The target is a J domain-containing protein from Nitrospina.

Target sequence: MFDKLFDWMKKNEPSKEAPPETAELTPEAKQALIKNWYATLGVPEGSDLGTCRRAWKQLLAKYHKDLISEDDDAQQEASRMTQRINEAYRGLQDELF

Starting nanobody, numbered sequentially along the chain: EVQLQESGGGLVQAGGSLRLSCAASGSISGYLIAGWYRQAPGKQREVVAVISSGGSTYYVDSVKGRFTISRDNAKNTVYLQMNSLKPEDTAVYYCNVRVSLSGRYQEWGKGTLVTVSS

The two are predicted to dock like this:
Amino acid sequence: MFDKLFDWMKKNEPSKEAPPETAELTPEAKQALIKNWYATLGVPEGSDLGTCRRAWKQLLAKYHKDLISEDDDAQQEASRMTQRINEAYRGLQDELF
Amino acid sequence: EVQLQESGGGLVQAGGSLRLSCAASGSISGYLIAGWYRQAPGKQREVVAVISSGGSTYYVDSVKGRFTISRDNAKNTVYLQMNSLKPEDTAVYYCNVRVSLSGRYQEWGKGTLVTVSS
Repeated sequence: MFDKLFDWMKKNEPSKEAPPETAELTPEAKQALIKNWYATLGVPEGSDLGTCRRAWKQLLAKYHKDLISEDDDAQQEASRMTQRINEAYRGLQDELF
Repeated sequence: EVQLQESGGGLVQAGGSLRLSCAASGSISGYLIAGWYRQAPGKQREVVAVISSGGSTYYVDSVKGRFTISRDNAKNTVYLQMNSLKPEDTAVYYCNVRVSLSGRYQEWGKGTLVTVSS
């Protein structure tokens, strides 16, 4: 048994020790998610909130018919897409504006 | 407030695979980001992989192509499939959920130990 690994394992057993209360995502992780939000709305990275809002509303309108459709498959896809575009818009609004 | 419990850790030889699971005590749909972090000997805790509620993912470079994060909405469970494991992957792995990109309103699991032998 490797002495250093064994000692580390004893110190680092899953435990009641709390992780840092405010551990943050790295800048790289945040930027990757933000980039995906702009791409989801179909707007350039760095677009202002007004541009993001217009794109968001256009995408909602695109899926509105299917959200109220009696076709279960169309309704489920529209619901999924609406969740994605709502996340993108709210995420950009809350985190950047 | 949800409670998170990791499972699936253990001892595995280099080149092997493990699947970590993170079970939540309730719905995690209100958490924008779910993720896996790890803390290795002598290192700070680092993000390994995250997945947004809309399905966007991020992986730290050292695990790209080998690890896959996923989410099972029906089971309120987050997974980390770890393939082609290396000794450098040895760490305590922690599940996390958070409401925003900031750290406010987040929950951590207690961790599960992954040991990869050479």

All structures and changes in binding described here are predicted, not measured.

The first trial makes two mutations in the binder's CDR2, Gly54Arg and Ser56Asn. Gly54 hydrogen-bonds through its backbone to target Glu87, and Ser56 rests against target Asn36. I'd call the pair a heavy loser for predicted binding. No reliable pose emerges, neither mutation can be blamed alone, and the starting design remains the incumbent, the best so far.

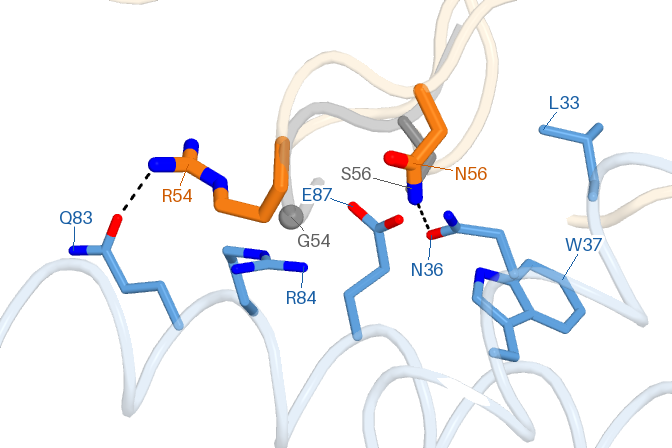
Gly54Arg and Ser56Asn, with old side chains gray and new ones orange, near target Asn36 and Glu87 in blue. Each close-up shows one of several predicted models, with close polar atoms joined by dashes; some don't hold up in repeat predictions, and the text doesn't count them.

The next trial combines Leu32Tyr in CDR1 with Arg98Ser in CDR3. Leu32 touches target Trp37 and Glu87, while Arg98 lies against target Leu25. Predicted binding is greatly diminished, and the pair is dropped. Without a dependable pose, contacts cannot tell us why.

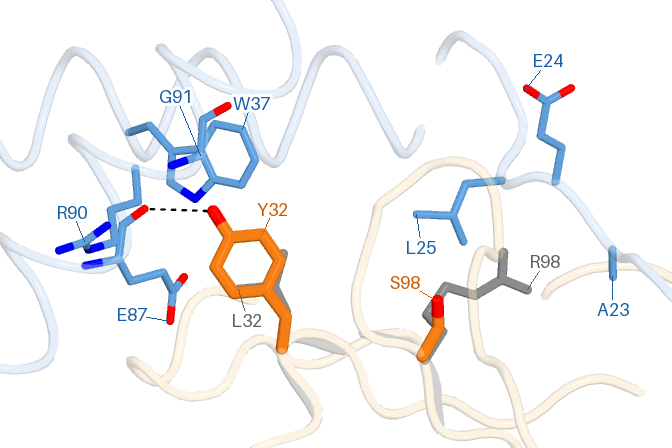
Leu32Tyr and Arg98Ser, with target Leu25, Trp37 and Glu87.

Leu101Ala shortens a CDR3 leucine that nestles among target Lys30, Ile34, Trp37 and Glu95, with a backbone hydrogen bond to that glutamate. Taken on its own, it appears to disfavor binding in the model, and leucine stays. The pose is uncertain, but alanine presumably buries too little of this largely nonpolar patch.

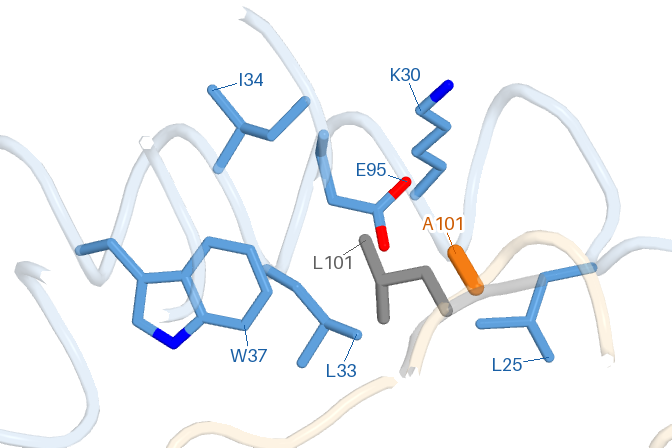
Leu101Ala, with target Lys30, Ile34, Trp37 and Glu95.

Arg98Gly removes the CDR3 side chain lying against target Leu25. With it, the modelled complex seems about as tightly bound, and the incumbent stands. Glycine makes no lasting contact, suggesting that the arginine contributes little at this stage.

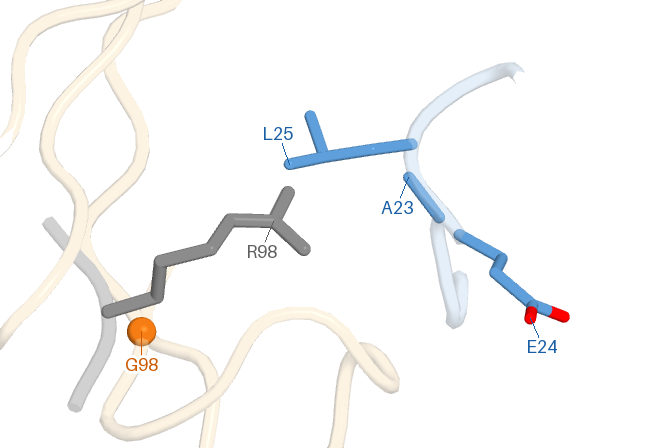
Arg98Gly, with target Ala23, Glu24 and Leu25.

Ser56Tyr replaces the CDR2 serine beside target Asn36. For this binder, predicted association is strongly favored, and it becomes the incumbent. Tyrosine reaches target Ala32 and Leu33 as well as Asn36, so its broad ring probably covers helix surface that serine leaves exposed.

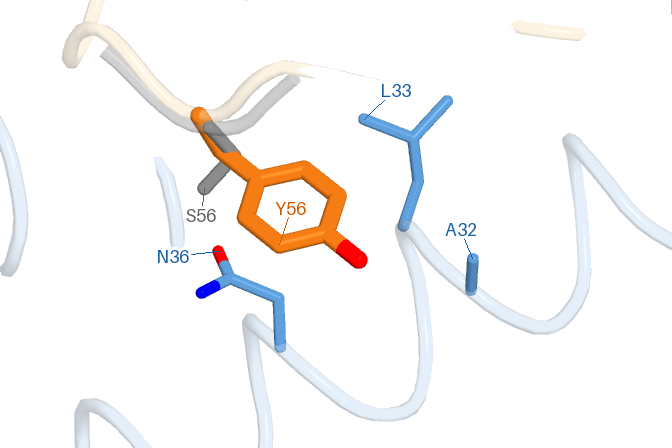
Ser56Tyr, with target Ala32, Leu33 and Asn36.

Gly54Ser adds a side chain to the CDR2 position whose backbone bonds to target Glu87. Against the incumbent, it likely wins on predicted binding, and it is carried forward. Serine keeps the backbone bond, adds a side-chain hydrogen bond to the same glutamate, and fits against target Gln83, Arg84 and Glu87. A small hydroxyl donor seems well matched to this carboxylate.

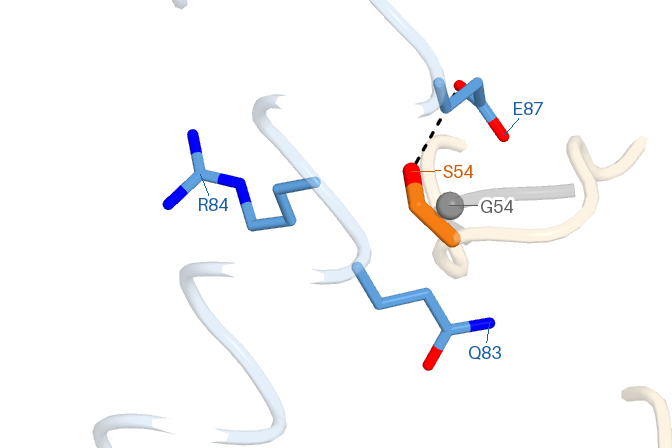
Gly54Ser, with target Gln83, Arg84 and Glu87.

Leu32Arg puts a charge in CDR1, where leucine touches target Trp37 and Glu87. I'd call it neutral for predicted binding, so the incumbent is unchanged. Arginine lies along target Trp37 and Gly91 and forms salt bridges with target Asp94 and Glu95. The cost of stripping water from these charges may cancel the benefit of pairing them.

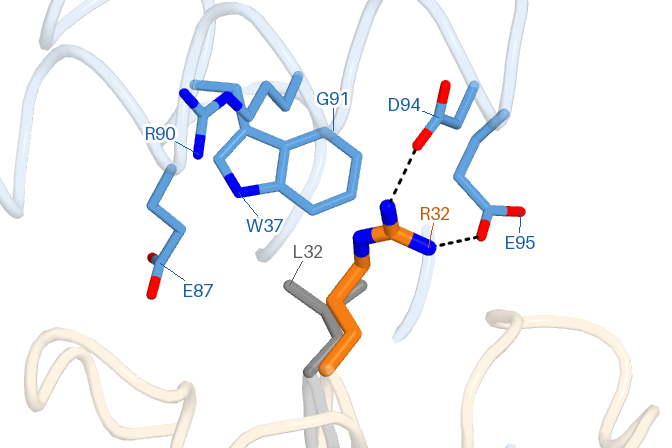
Leu32Arg, with target Trp37, Gly91, Asp94 and Glu95.

Here Tyr56Lys is examined, replacing the CDR2 ring that covers target Ala32, Leu33 and Asn36. Computed binding is sharply diminished, and tyrosine stays. Lysine still reaches target Leu33 and Asn36, but neither it nor binder Tyr58 touches target Ala32. A flexible, charged chain is probably a poor substitute for a flat ring on this surface.

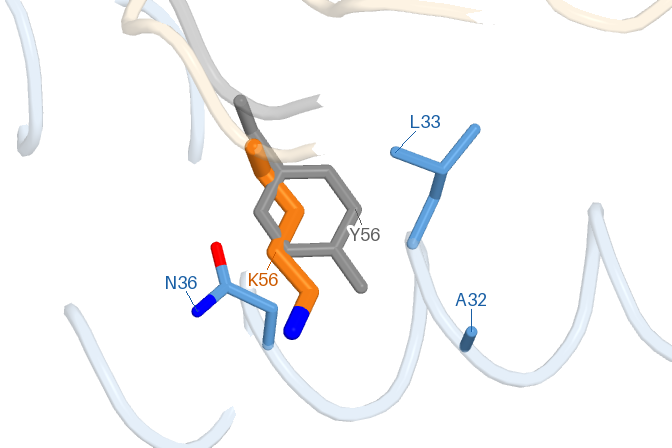
Tyr56Lys, with target Ala32, Leu33 and Asn36.

Leu101Ser changes the CDR3 leucine now surrounded by target Lys30, Leu33, Ile34, Trp37 and Glu95. Taken on its own, it appears to disfavor predicted binding and is discarded. Serine makes only a hydrogen bond to target Glu95, and the binder shifts: its Gly30 and Val99 backbones bond to target Arg90, and its Ser100 meets target Asp94. These additions apparently cannot replace leucine's nonpolar packing, which alanine also lacks.

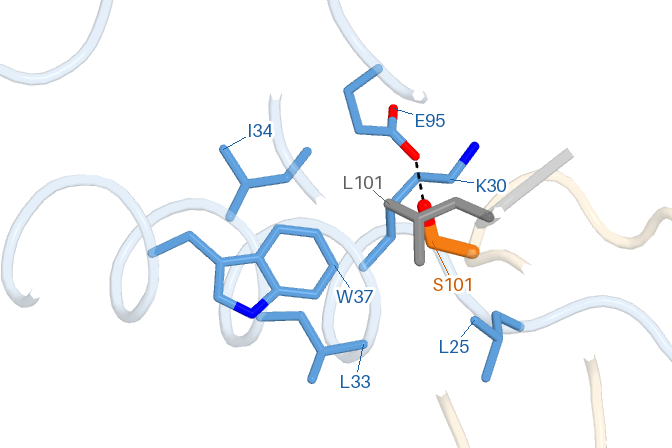
Leu101Ser, with target Lys30, Leu33, Ile34, Trp37 and Glu95.

Ser52Asp alters a CDR2 serine that hydrogen-bonds to target Glu87. With it, the modelled complex seems much more loosely bound, so serine is retained. Aspartate bonds to target Trp37 instead, and binder Ser54 loses its packing and side-chain bond with target Glu87. The likely problem is that a donor has given way to a negative charge beside another carboxylate.

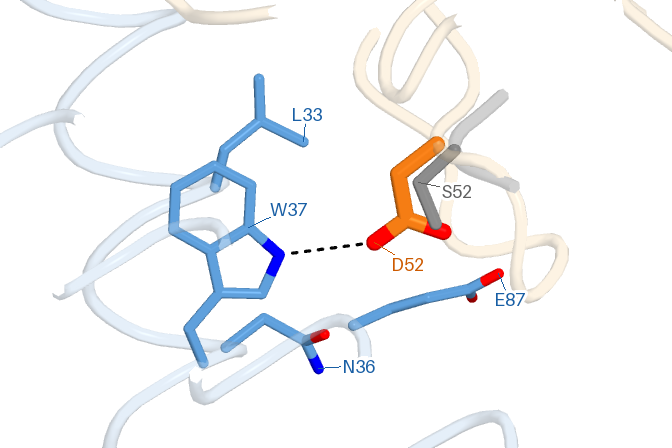
Ser52Asp, with target Trp37 and Glu87.

Ser54Gln lengthens the CDR2 residue that touches target Gln83 and Arg84 and bonds to target Glu87. For this binder, predicted association is strongly disfavored relative to the incumbent, which stands. Glutamine keeps the packing and backbone bond but loses the side-chain bond. Binder Tyr56 trades target Ala32 and Leu33 for Trp37, Thr40 and Arg84, and binder Leu101 loses its backbone bond to target Glu95. The extra length seems to unsettle the wider interface.

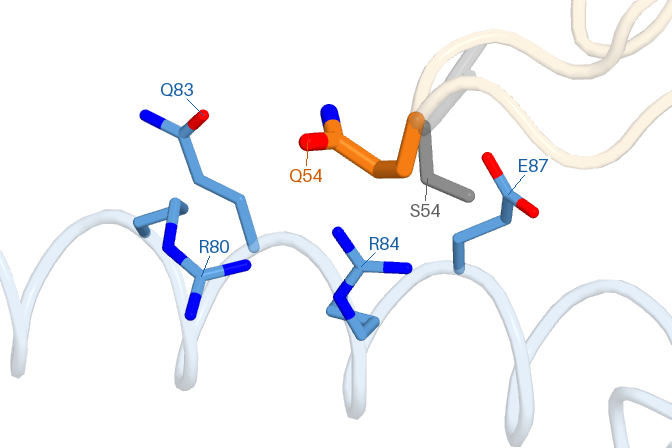
Ser54Gln, with target Arg80, Gln83, Arg84 and Glu87.

Tyr58Ile in CDR2 comes together with Gln106Met in CDR3. Tyr58 spans target Glu28, Ala29 and Ala32, and Gln106 hydrogen-bonds to the backbone of target Glu21. Against the incumbent, the pair likely loses on predicted binding and is set aside. Isoleucine touches target Ala29 and Leu33, while methionine meets target Ala23 without that hydrogen bond. Binder Tyr56, Arg98 and Leu101 also give up some packing. Either mutation could be responsible.

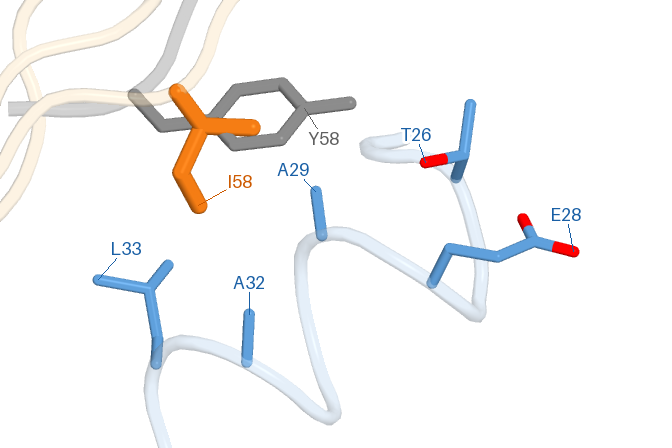
Tyr58Ile, with target Glu28, Ala29, Ala32 and Leu33.

Tyr58Thr changes only the CDR2 ring over target Glu28, Ala29 and Ala32. I'd call it a loser for predicted binding, and tyrosine stays. Threonine reaches just target Ala29. Like isoleucine, it is branched near the backbone and probably too short to span this turn of helix.

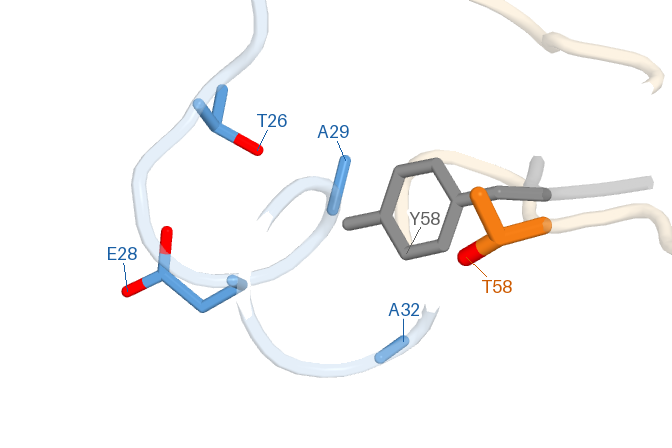
Tyr58Thr, with target Glu28, Ala29 and Ala32.

Here Tyr56Thr is examined, at the CDR2 position covering target Ala32, Leu33 and Asn36. Predicted binding is diminished, and the incumbent holds. Threonine touches target Leu33 and Asn36 and hydrogen-bonds to the latter, while binder Leu101 parts from target Leu33. The new bond apparently does not repay the loss of the ring.

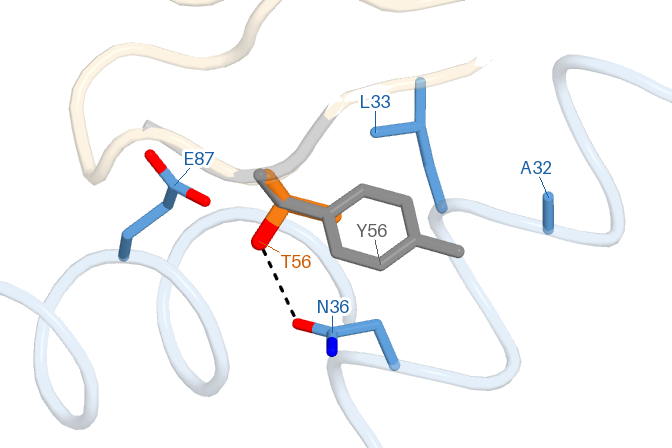
Tyr56Thr, with target Ala32, Leu33 and Asn36.

Ser54His places a ring in CDR2 where serine meets target Gln83, Arg84 and Glu87. Taken on its own, it appears to disfavor computed binding and is not kept. Histidine preserves serine's contacts, hydrogen bonds included, so these do not explain the result. Binder Leu101 again loses its backbone bond to target Glu95, hinting that bulk at binder position 54 alters how the nanobody sits.

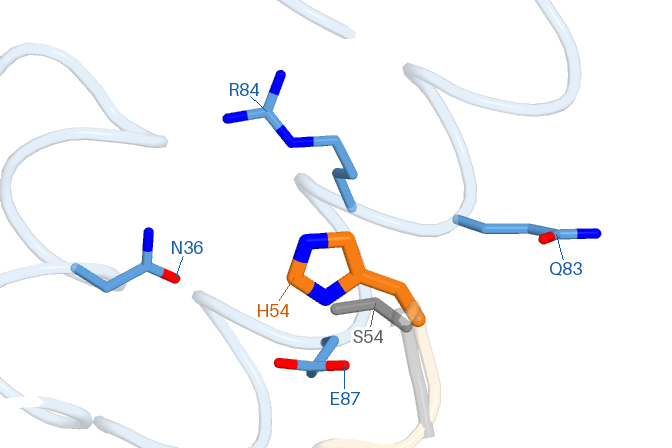
Ser54His, with target Gln83, Arg84 and Glu87.

The next trial joins Leu32Arg with Ile33Leu in CDR1. Binder Leu32 touches target Trp37 and Glu87, and binder Ile33 touches target Leu33. With both mutations, the modelled complex seems more tightly bound, and this design becomes the incumbent. Arg32 again lies on target Trp37 and pairs with target Asp94 and Glu95, and the new leucine still meets target Leu33. Binder Arg98 gains a salt bridge to target Glu24, binder Leu101 exchanges target Leu33 for Leu25, and binder Tyr56 leaves target Ala32. Since Leu32Arg alone ties in the same background, Ile33Leu seems to make the difference, perhaps by adjusting the fit. Whether it needs the arginine is untested.

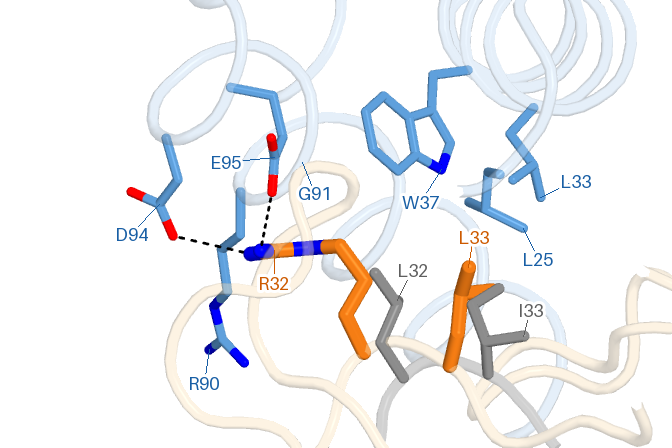
Leu32Arg and Ile33Leu, with target Leu33, Trp37, Asp94 and Glu95.

Tyr56Ser restores the original CDR2 residue where tyrosine now covers target Leu33 and Asn36. For this binder, predicted association is strongly disfavored relative to the incumbent, and the mutation is rejected. Serine offers only a hydrogen bond to target Asn36, and binder Arg98 loses its salt bridge. New contacts from binder Arg32, Tyr37 and Arg45 apparently cannot make up for the missing aromatic surface.

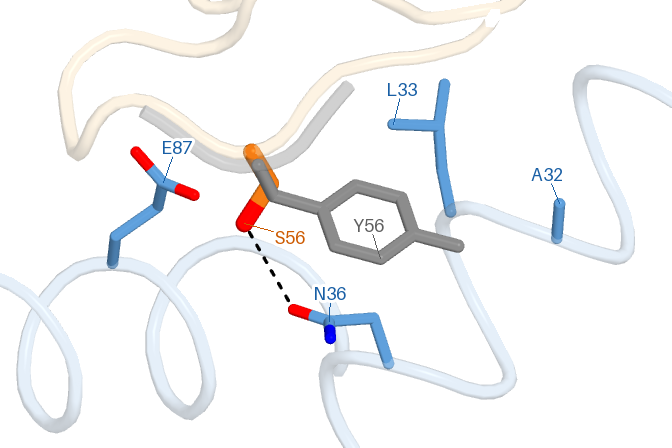
Tyr56Ser, with target Ala32, Leu33 and Asn36.

The best design overall carries Leu32Arg, Ile33Leu, Gly54Ser and Ser56Tyr. It has a confidently modelled interface and is predicted to bind far better than the start.

Final sequence: EVQLQESGGGLVQAGGSLRLSCAASGSISGYRLAGWYRQAPGKQREVVAVISSSGYTYYVDSVKGRFTISRDNAKNTVYLQMNSLKPEDTAVYYCNVRVSLSGRYQEWGKGTLVTVSS

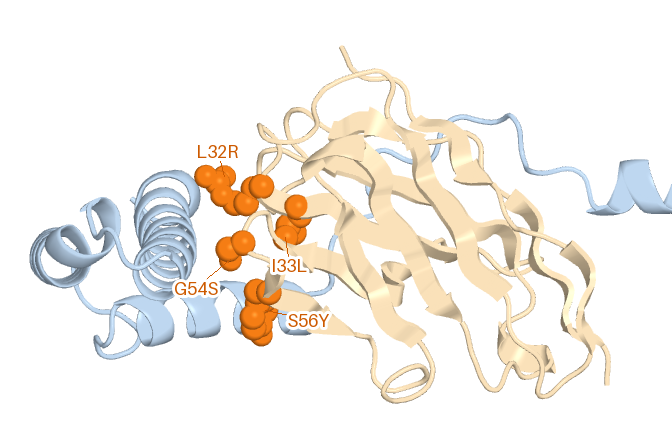
The final complex, with the target pale blue, the binder pale orange and the mutated side chains as orange spheres.

The predictions favor a binder that covers the target helix from Glu28 to Trp37 with large aromatic and nonpolar side chains. Binder Tyr56 has the strongest support, Tyr58 extends the coverage, and Leu101 fills the patch by target Ile34 and Trp37. Around target Glu87, they favor small hydrogen-bond donors, namely serines at binder positions 52 and 54. In CDR1, they favor leucine at 33 alongside arginine at 32, although the arginine's salt bridges alone bring no clear gain.

The same predictions argue against small side chains or lysine at binder position 56, shortening 58 or 101, adding bulk beyond serine at 54, and placing a negative charge at 52. On this target, a new hydrogen bond is not expected to make up for lost nonpolar packing.